# Substitutions in a minibinder against Fervidobacterium Mini-ribonuclease 3

An isoleucine at the end of a helix lay at the centre of the modelled site on the target, Mini-ribonuclease 3 from Fervidobacterium. All structures, and all gains or losses in binding, were computed rather than measured.

Target sequence: MPQEMWKEEKNQVQPEAFEVFPEPSVNVEELSSDALAYLGDAVYNLYIKLYVLKDIKARELHRLSNTYVSREGQSKALDKILPILTEKEKDIVRRGMNSKSARKHGNDRLYIKSTGFEALIGYLYLTDKRRLAFLLKEGIRWEEV

Starting binder: NPIARMLGNLREVLGPDDEEYFQLVAARFIELVRENGLNPDDPSDETAVSEQLAAAQRWARRQ

In silico complex, binder last:
């Protein structure tokens, strides 16, 4: 592993006291797949930026992060987690791949898969952050032997 | 049956050369579900059951 395990101490997080991000007042089940993918894109990019963060040049940080956030990287992550998704989660991915935005790119299979992957991330960010953390860790292991 | 369904989903992404790996995963997955006291038919356990499949895959890759 190129990075150490995250420290047991969470000095940037005090769970019940402080939250960095607002909690939107939405009915998640009524959000469109495009809205979920909109959110998931931001969440996944932040996750990867934090995952690769270390004391090196910013150009190298961009290179490392692009391995994961590119359409190719997202497709590999989705393929890795697909067998362990619940039926609800597979439905969310499927709906994202059939979204208005994905259908406009009907010949770009990587774009379509990325839309499904991002919709899943947006959904779980709003509904089950523990599950999201598990799946993201599994998904980024696509280069492990 | 949820166990069979999840294993079916895994088999669909595997190739014909993966049969030994698949059998290792399947045996370990069933064992882990039992050892952790999970009920595959209980919707509240679905997430935990799926996470045992991931653990079984990691174990099988090390064999």
């Amino acid at each position: 592993m190129p990075q150490e395990m995250w420290k047991e101490e969470k000095n940037q997080v005090q769970p019940e006291a402080f939250e960095v991000f607002p909690e939107p007042s939405v009915n998640v089940e009524e959000l469109s797949s495009d809205a979920l993918a909109y959110l998931g894109d931001a969440v996944y990019n932040l996750y990867i930026k934090l995952y690769v963060l270390k004391d090196i040049k910013a150009r190298e940080l961009h290179r490392l992060s692009n391995t994961y956030v590119s359409r190719e990287g997202q497709s590999k992550a989705l393929d890795k987690i697909l067998p362990i998704l619940t039926e609800k989660e597979k439905d969310i991915v499927r709906r994202g791949m059939n979204s208005k935005s994905a259908r406009k790119h009907g010949n770009d299979r990587l774009y379509i898969k990325s839309t499904g992957f991002e919709a899943l991330i947006g959904y779980l960010y709003l509904t089950d952050k523990r599950r999201l953390a598990f799946l993201l860790k599994e998904g980024i292991r696509w280069e492990e032997v | 049956n949820p166990i069979a369904r999840m294993l079916g989903n895994l088999r669909e992404v595997l190739g014909p050369d993966d049969e030994e790996y698949f059998q290792l995963v399947a045996a370990r997955f069933i064992e882990l579900v039992r050892e952790n006291g999970l009920n595959p038919d209980d919707p509240s356990d679905e997430t935990a059951v799926s996470e045992q499949l991931a653990a079984a895959q990691r174990w099988a890759r090390r064999q």

Binder helix 3 met target I84 through S50, L53 and A54, while helix 1 touched target P83 and E87. Each step modified the best design so far, called the reference.

## Q57L

Binder Q57, in helix 3, only grazed target I84. Its substitution with leucine scored above the starting design and became the reference. L57 also grazed I84, but binder M6 and V13 gained packing against target I84 and P83, respectively, while binder T47 and E51 lost contact with target R131. Leucine may have helped indirectly, by changing how the helices settled.

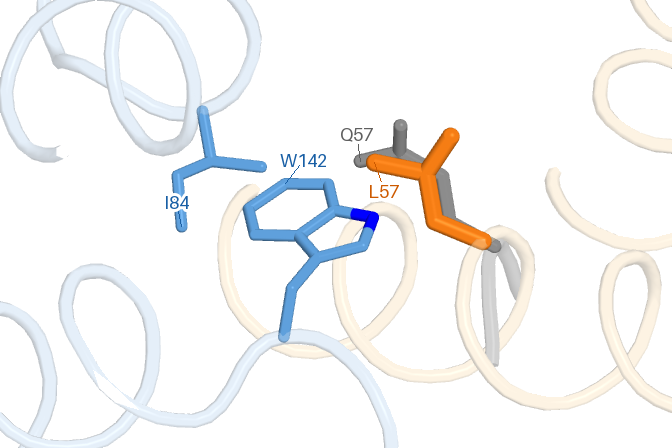
Q57L with target I84 and W142, showing the old side chain in gray, the new one in orange and target residues in blue. The close-ups each come from a single predicted structure, whose polar contacts are dashed; the description keeps to bonds found in a majority of the models.

## S50G/L57Y

In helix 3, binder S50 hydrogen-bonded to target R131 and the I84 backbone, and L57 brushed I84. The double substitution scored far below the reference, and no reliable complex emerged. Glycine removes a hydroxyl and tends to weaken helices, while tyrosine adds bulk; either could have been responsible.

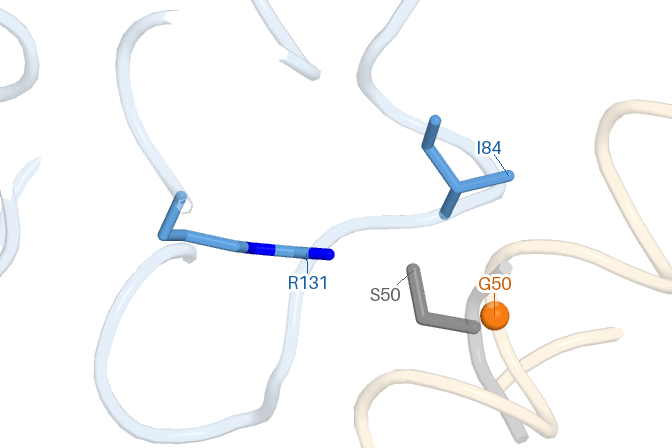
S50G with target I84 and R131.

## L57H

Histidine alone next replaced binder L57, at the fringe of target I84. The predicted effect was strongly negative, and the binder's placement became uncertain. A polar ring probably suited this position poorly, despite the slight direct contact there.

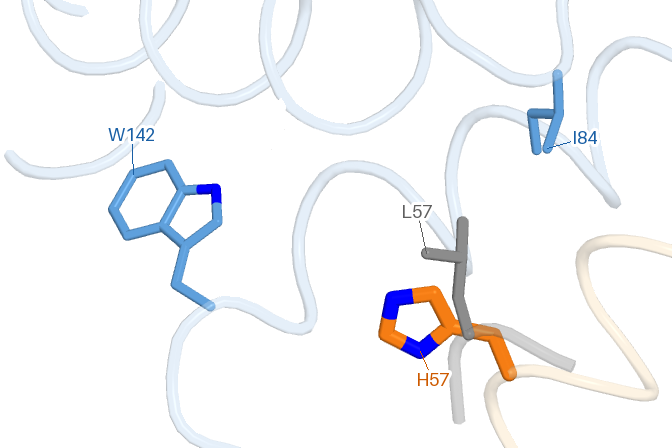
L57H with target I84 and W142.

## L10S/R58G

Binder L10, in helix 1, rested on target P83, and R58, in helix 3, formed a salt bridge with target E138. Together, the substitutions were predicted to destabilize the complex. S10 hydrogen-bonded to the P83 backbone, G58 made no lasting contact, and binder R5, M6 and N9 lost interactions. Gains elsewhere apparently did not compensate, although neither substitution could be singled out.

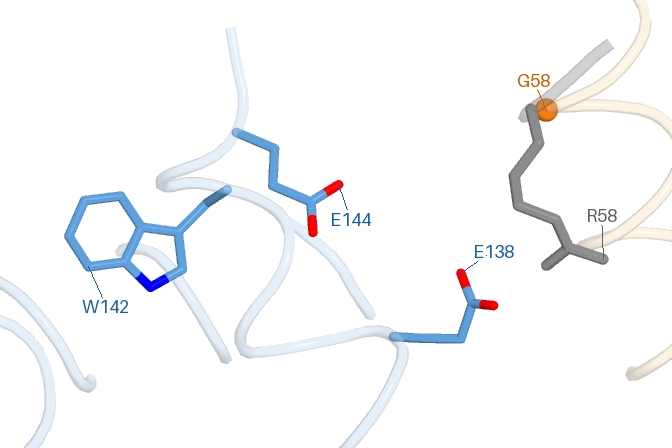
R58G with target E138, W142 and E144.

## L53F

Binder L53, in helix 3, lay against target I84. The phenylalanine variant was expected to be a weaker binder. F53 only skimmed target P83 and I84, and helix 1 lost contacts with target P83 and K90. The larger ring may have displaced that helix.

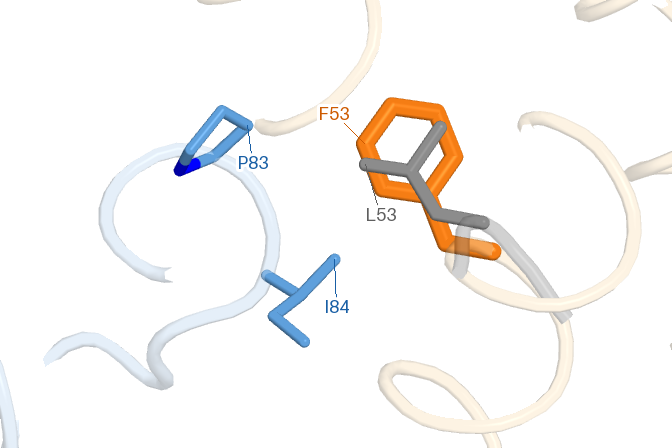
L53F with target P83 and I84.

## M6F

Binder M6 reached target I84 from helix 1. Phenylalanine here was predicted to be beneficial and was carried forward. F6 contacted both I84 and neighbouring L85, although binder R5 lost its salt bridge to target E87. The broad ring probably covered this nonpolar patch more fully.

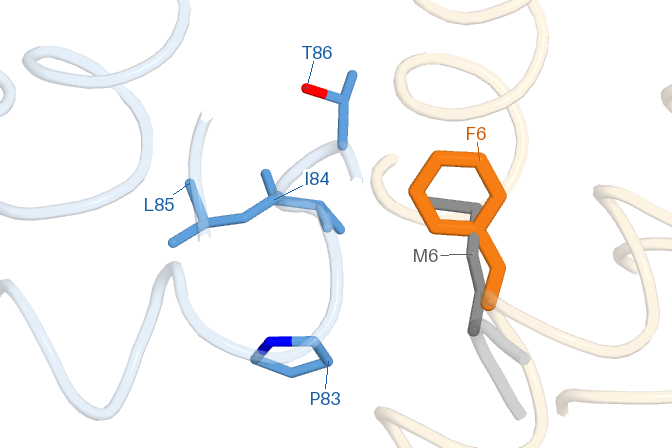
M6F with target P83, I84, L85 and T86.

## L57I

Binder L57, still marginally touching target I84, was exchanged for isoleucine. The substitution was predicted to be neutral, so leucine stayed. I57 made the same light contact, and binder R5 regained its salt bridge to target E87. The position appeared to accept either medium-sized aliphatic side chain.

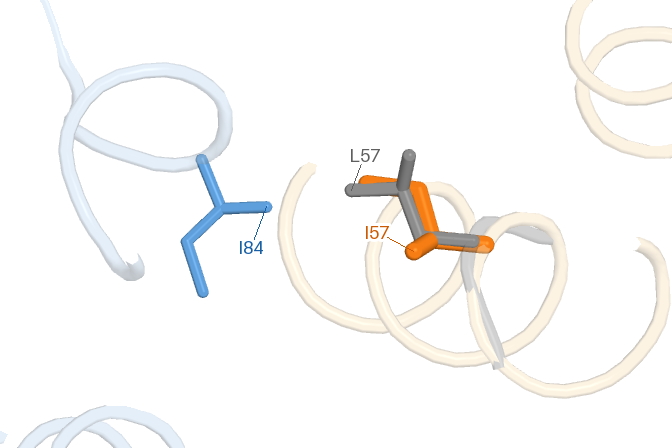
L57I with target I84.

## P2L/T47D

Binder P2, in helix 1, had no persistent target contact, while T47, in helix 3, lightly touched target T86 and R131. The pair was predicted to stabilize the complex and entered the reference. L2 likewise made no steady contact, and D47 sat near the similarly charged target E89 and D128. These contacts did not explain the gain, and neither substitution was tested alone.

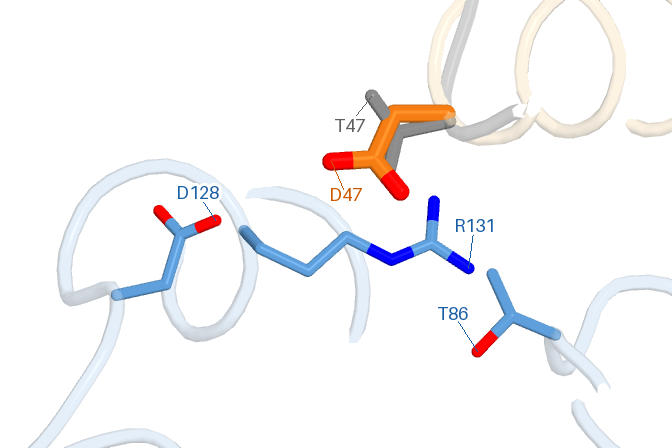
T47D with target T86, D128 and R131.

## F6I

Binder F6 now spanned target I84, L85 and T86. With isoleucine in its place, the design scored far below the reference and could not be placed reliably. The shorter, β-branched side chain may have failed to reach across the patch.

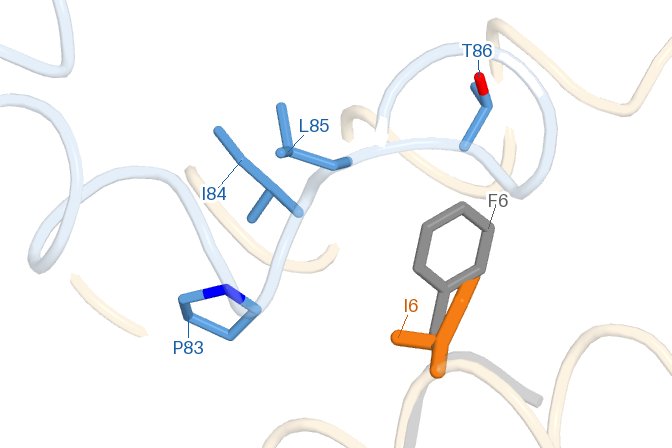
F6I overlaid on the reference pose, with target P83, I84, L85 and T86.

## R58N

Binder R58 paired with target E138 but also lay against the positively charged target R141. Asparagine scored about level with the reference and was not adopted. N58 hydrogen-bonded to E138 and still touched R141. Relief of charge repulsion may have offset the lost salt bridge.

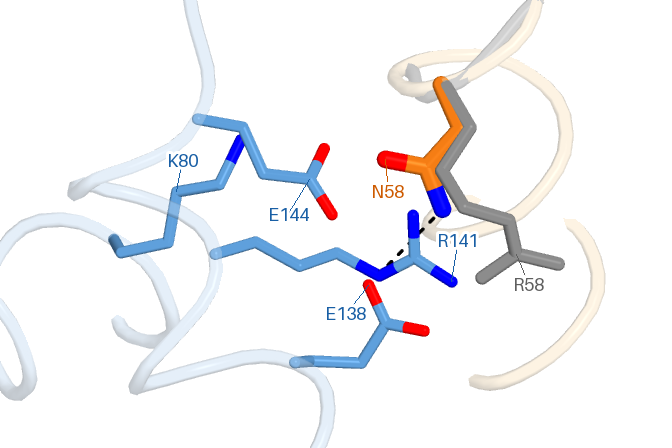
R58N with target K80, E138, R141 and E144.

## F6L

Leucine replaced the binder F6 ring that covered target I84 to T86. This was predicted to be highly deleterious, leaving no well-defined binding mode. Hydrophobicity alone seemed insufficient: the longer methionine had supported a complex in earlier designs, whereas neither leucine nor isoleucine did here.

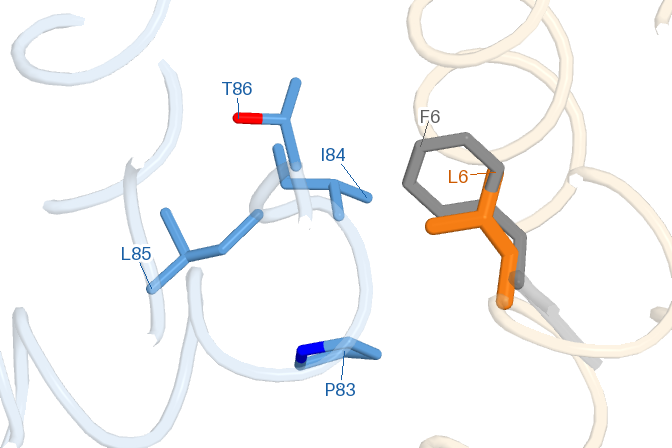
F6L overlaid on the reference pose, with target P83, I84, L85 and T86.

## F6W/N9E

Binder F6 lay on target I84 to T86. One turn along, N9 touched target P83 and hydrogen-bonded to target K90 and the L85 backbone. The double variant was expected to be a much weaker binder, and its pose was unresolved. Tryptophan may have been too large, or glutamate, which cannot donate a side-chain hydrogen bond when charged, may have broken the backbone contact.

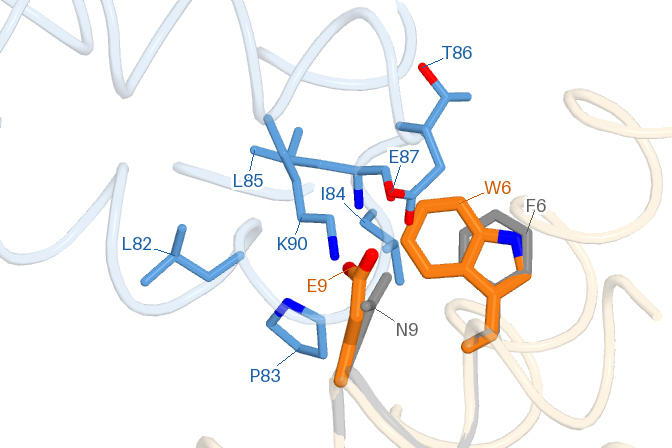
F6W/N9E overlaid on the reference pose, with target L82 to E87 and K90.

## L10I

Binder L10, resting on target P83, was changed to its isomer. The predicted effect was negative. I10 kept that contact, but binder V13, L53 and R58 lost packing against target L82, P83 and R141, respectively. Branching nearer the backbone may have shifted the fit across the interface.

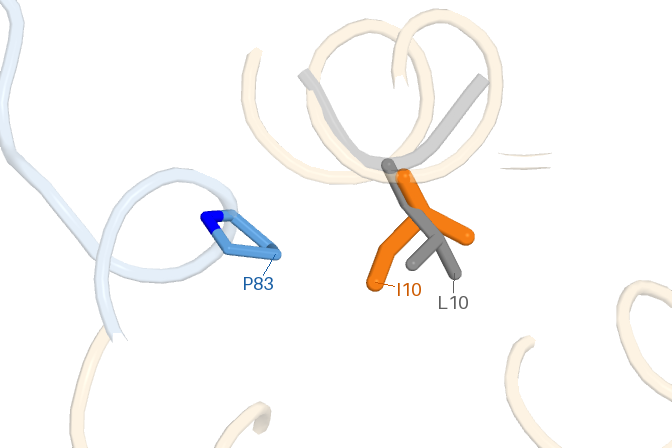
L10I with target P83.

## F6D/L53A

Binder F6 covered target I84 to T86, and L53 met target P83 and I84. Substituting both was predicted to destabilize the complex severely, and no dependable pose was found. A charge on the nonpolar patch, the space left by alanine, or both could account for this.

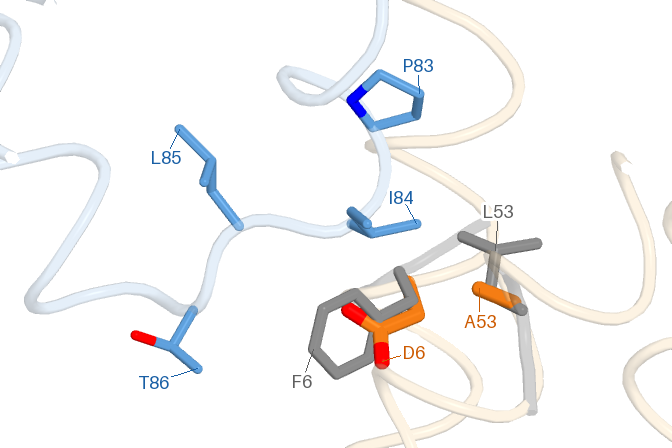
F6D/L53A overlaid on the reference pose, with target P83, I84, L85 and T86.

## E46K

Binder E46, in helix 3, lay against target T86 and hydrogen-bonded to the backbone of target E87. The charge reversal scored far below the reference. K46 retained the packing but lost the hydrogen bond, probably because lysine cannot accept one from a backbone NH as a carboxylate can.

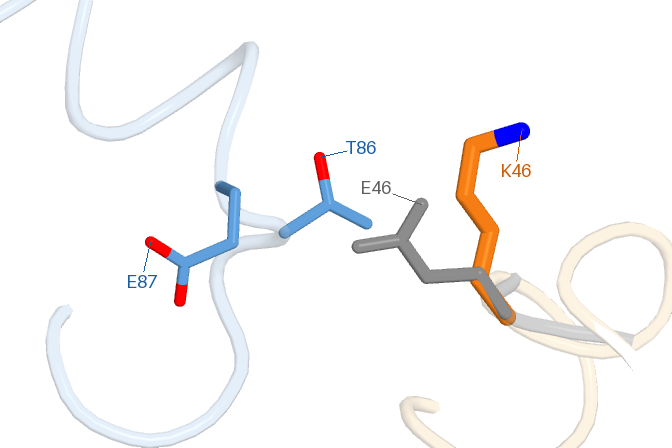
E46K with target T86 and E87.

## E46I/R58M

Nonpolar residues replaced binder E46, which engaged target T86 and the E87 backbone, and R58, which contacted target E138 and R141. The predicted effect was strongly negative, with no trustworthy model of the complex. The earlier single substitutions made the loss of E46 the likelier cause, though this step did not isolate it.

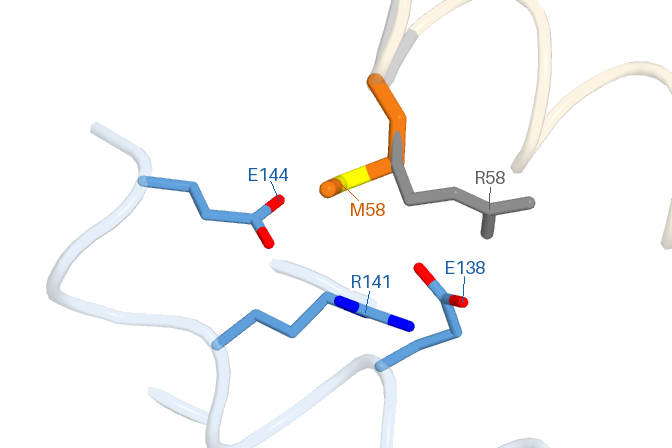
R58M overlaid on the reference pose, with target E138, R141 and E144.

## P2L/M6F/T47D/Q57L

The best design carried these four substitutions, scored far above the start and had a confidently predicted interface.

Final binder: NLIARFLGNLREVLGPDDEEYFQLVAARFIELVRENGLNPDDPSDEDAVSEQLAAALRWARRQ

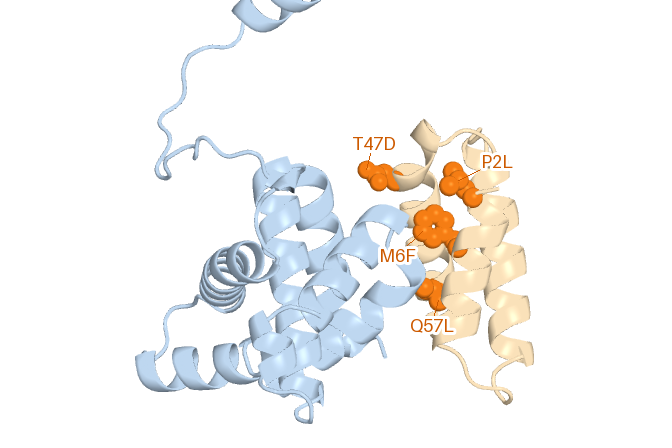
The final complex, with the target in pale blue, the binder in pale orange and side chains that differ from the start as orange spheres.

## What the predictions favored

The predictions favored nonpolar packing around target P83 to T86, supplied by binder helices 1 and 3. Shape mattered: phenylalanine was preferred at binder position 6, where leucine and isoleucine fared very poorly, and leucine at 10 and 53 outscored isoleucine and phenylalanine, respectively. Position 57 favored leucine or isoleucine over glutamine and especially histidine.

Hydrogen bonds to the target backbone bordered this patch, from binder E46 to E87, N9 to L85 and S50 to I84. The case for keeping an acceptor at 46, and avoiding lysine there, was clearest, because N9 and S50 were changed only alongside other residues. The peripheral salt bridge from binder position 58 appeared replaceable by asparagine's hydrogen bond. Overall, the predictions favored keeping the backbone hydrogen bonds and avoiding shortened, charged or oversized side chains in the central patch.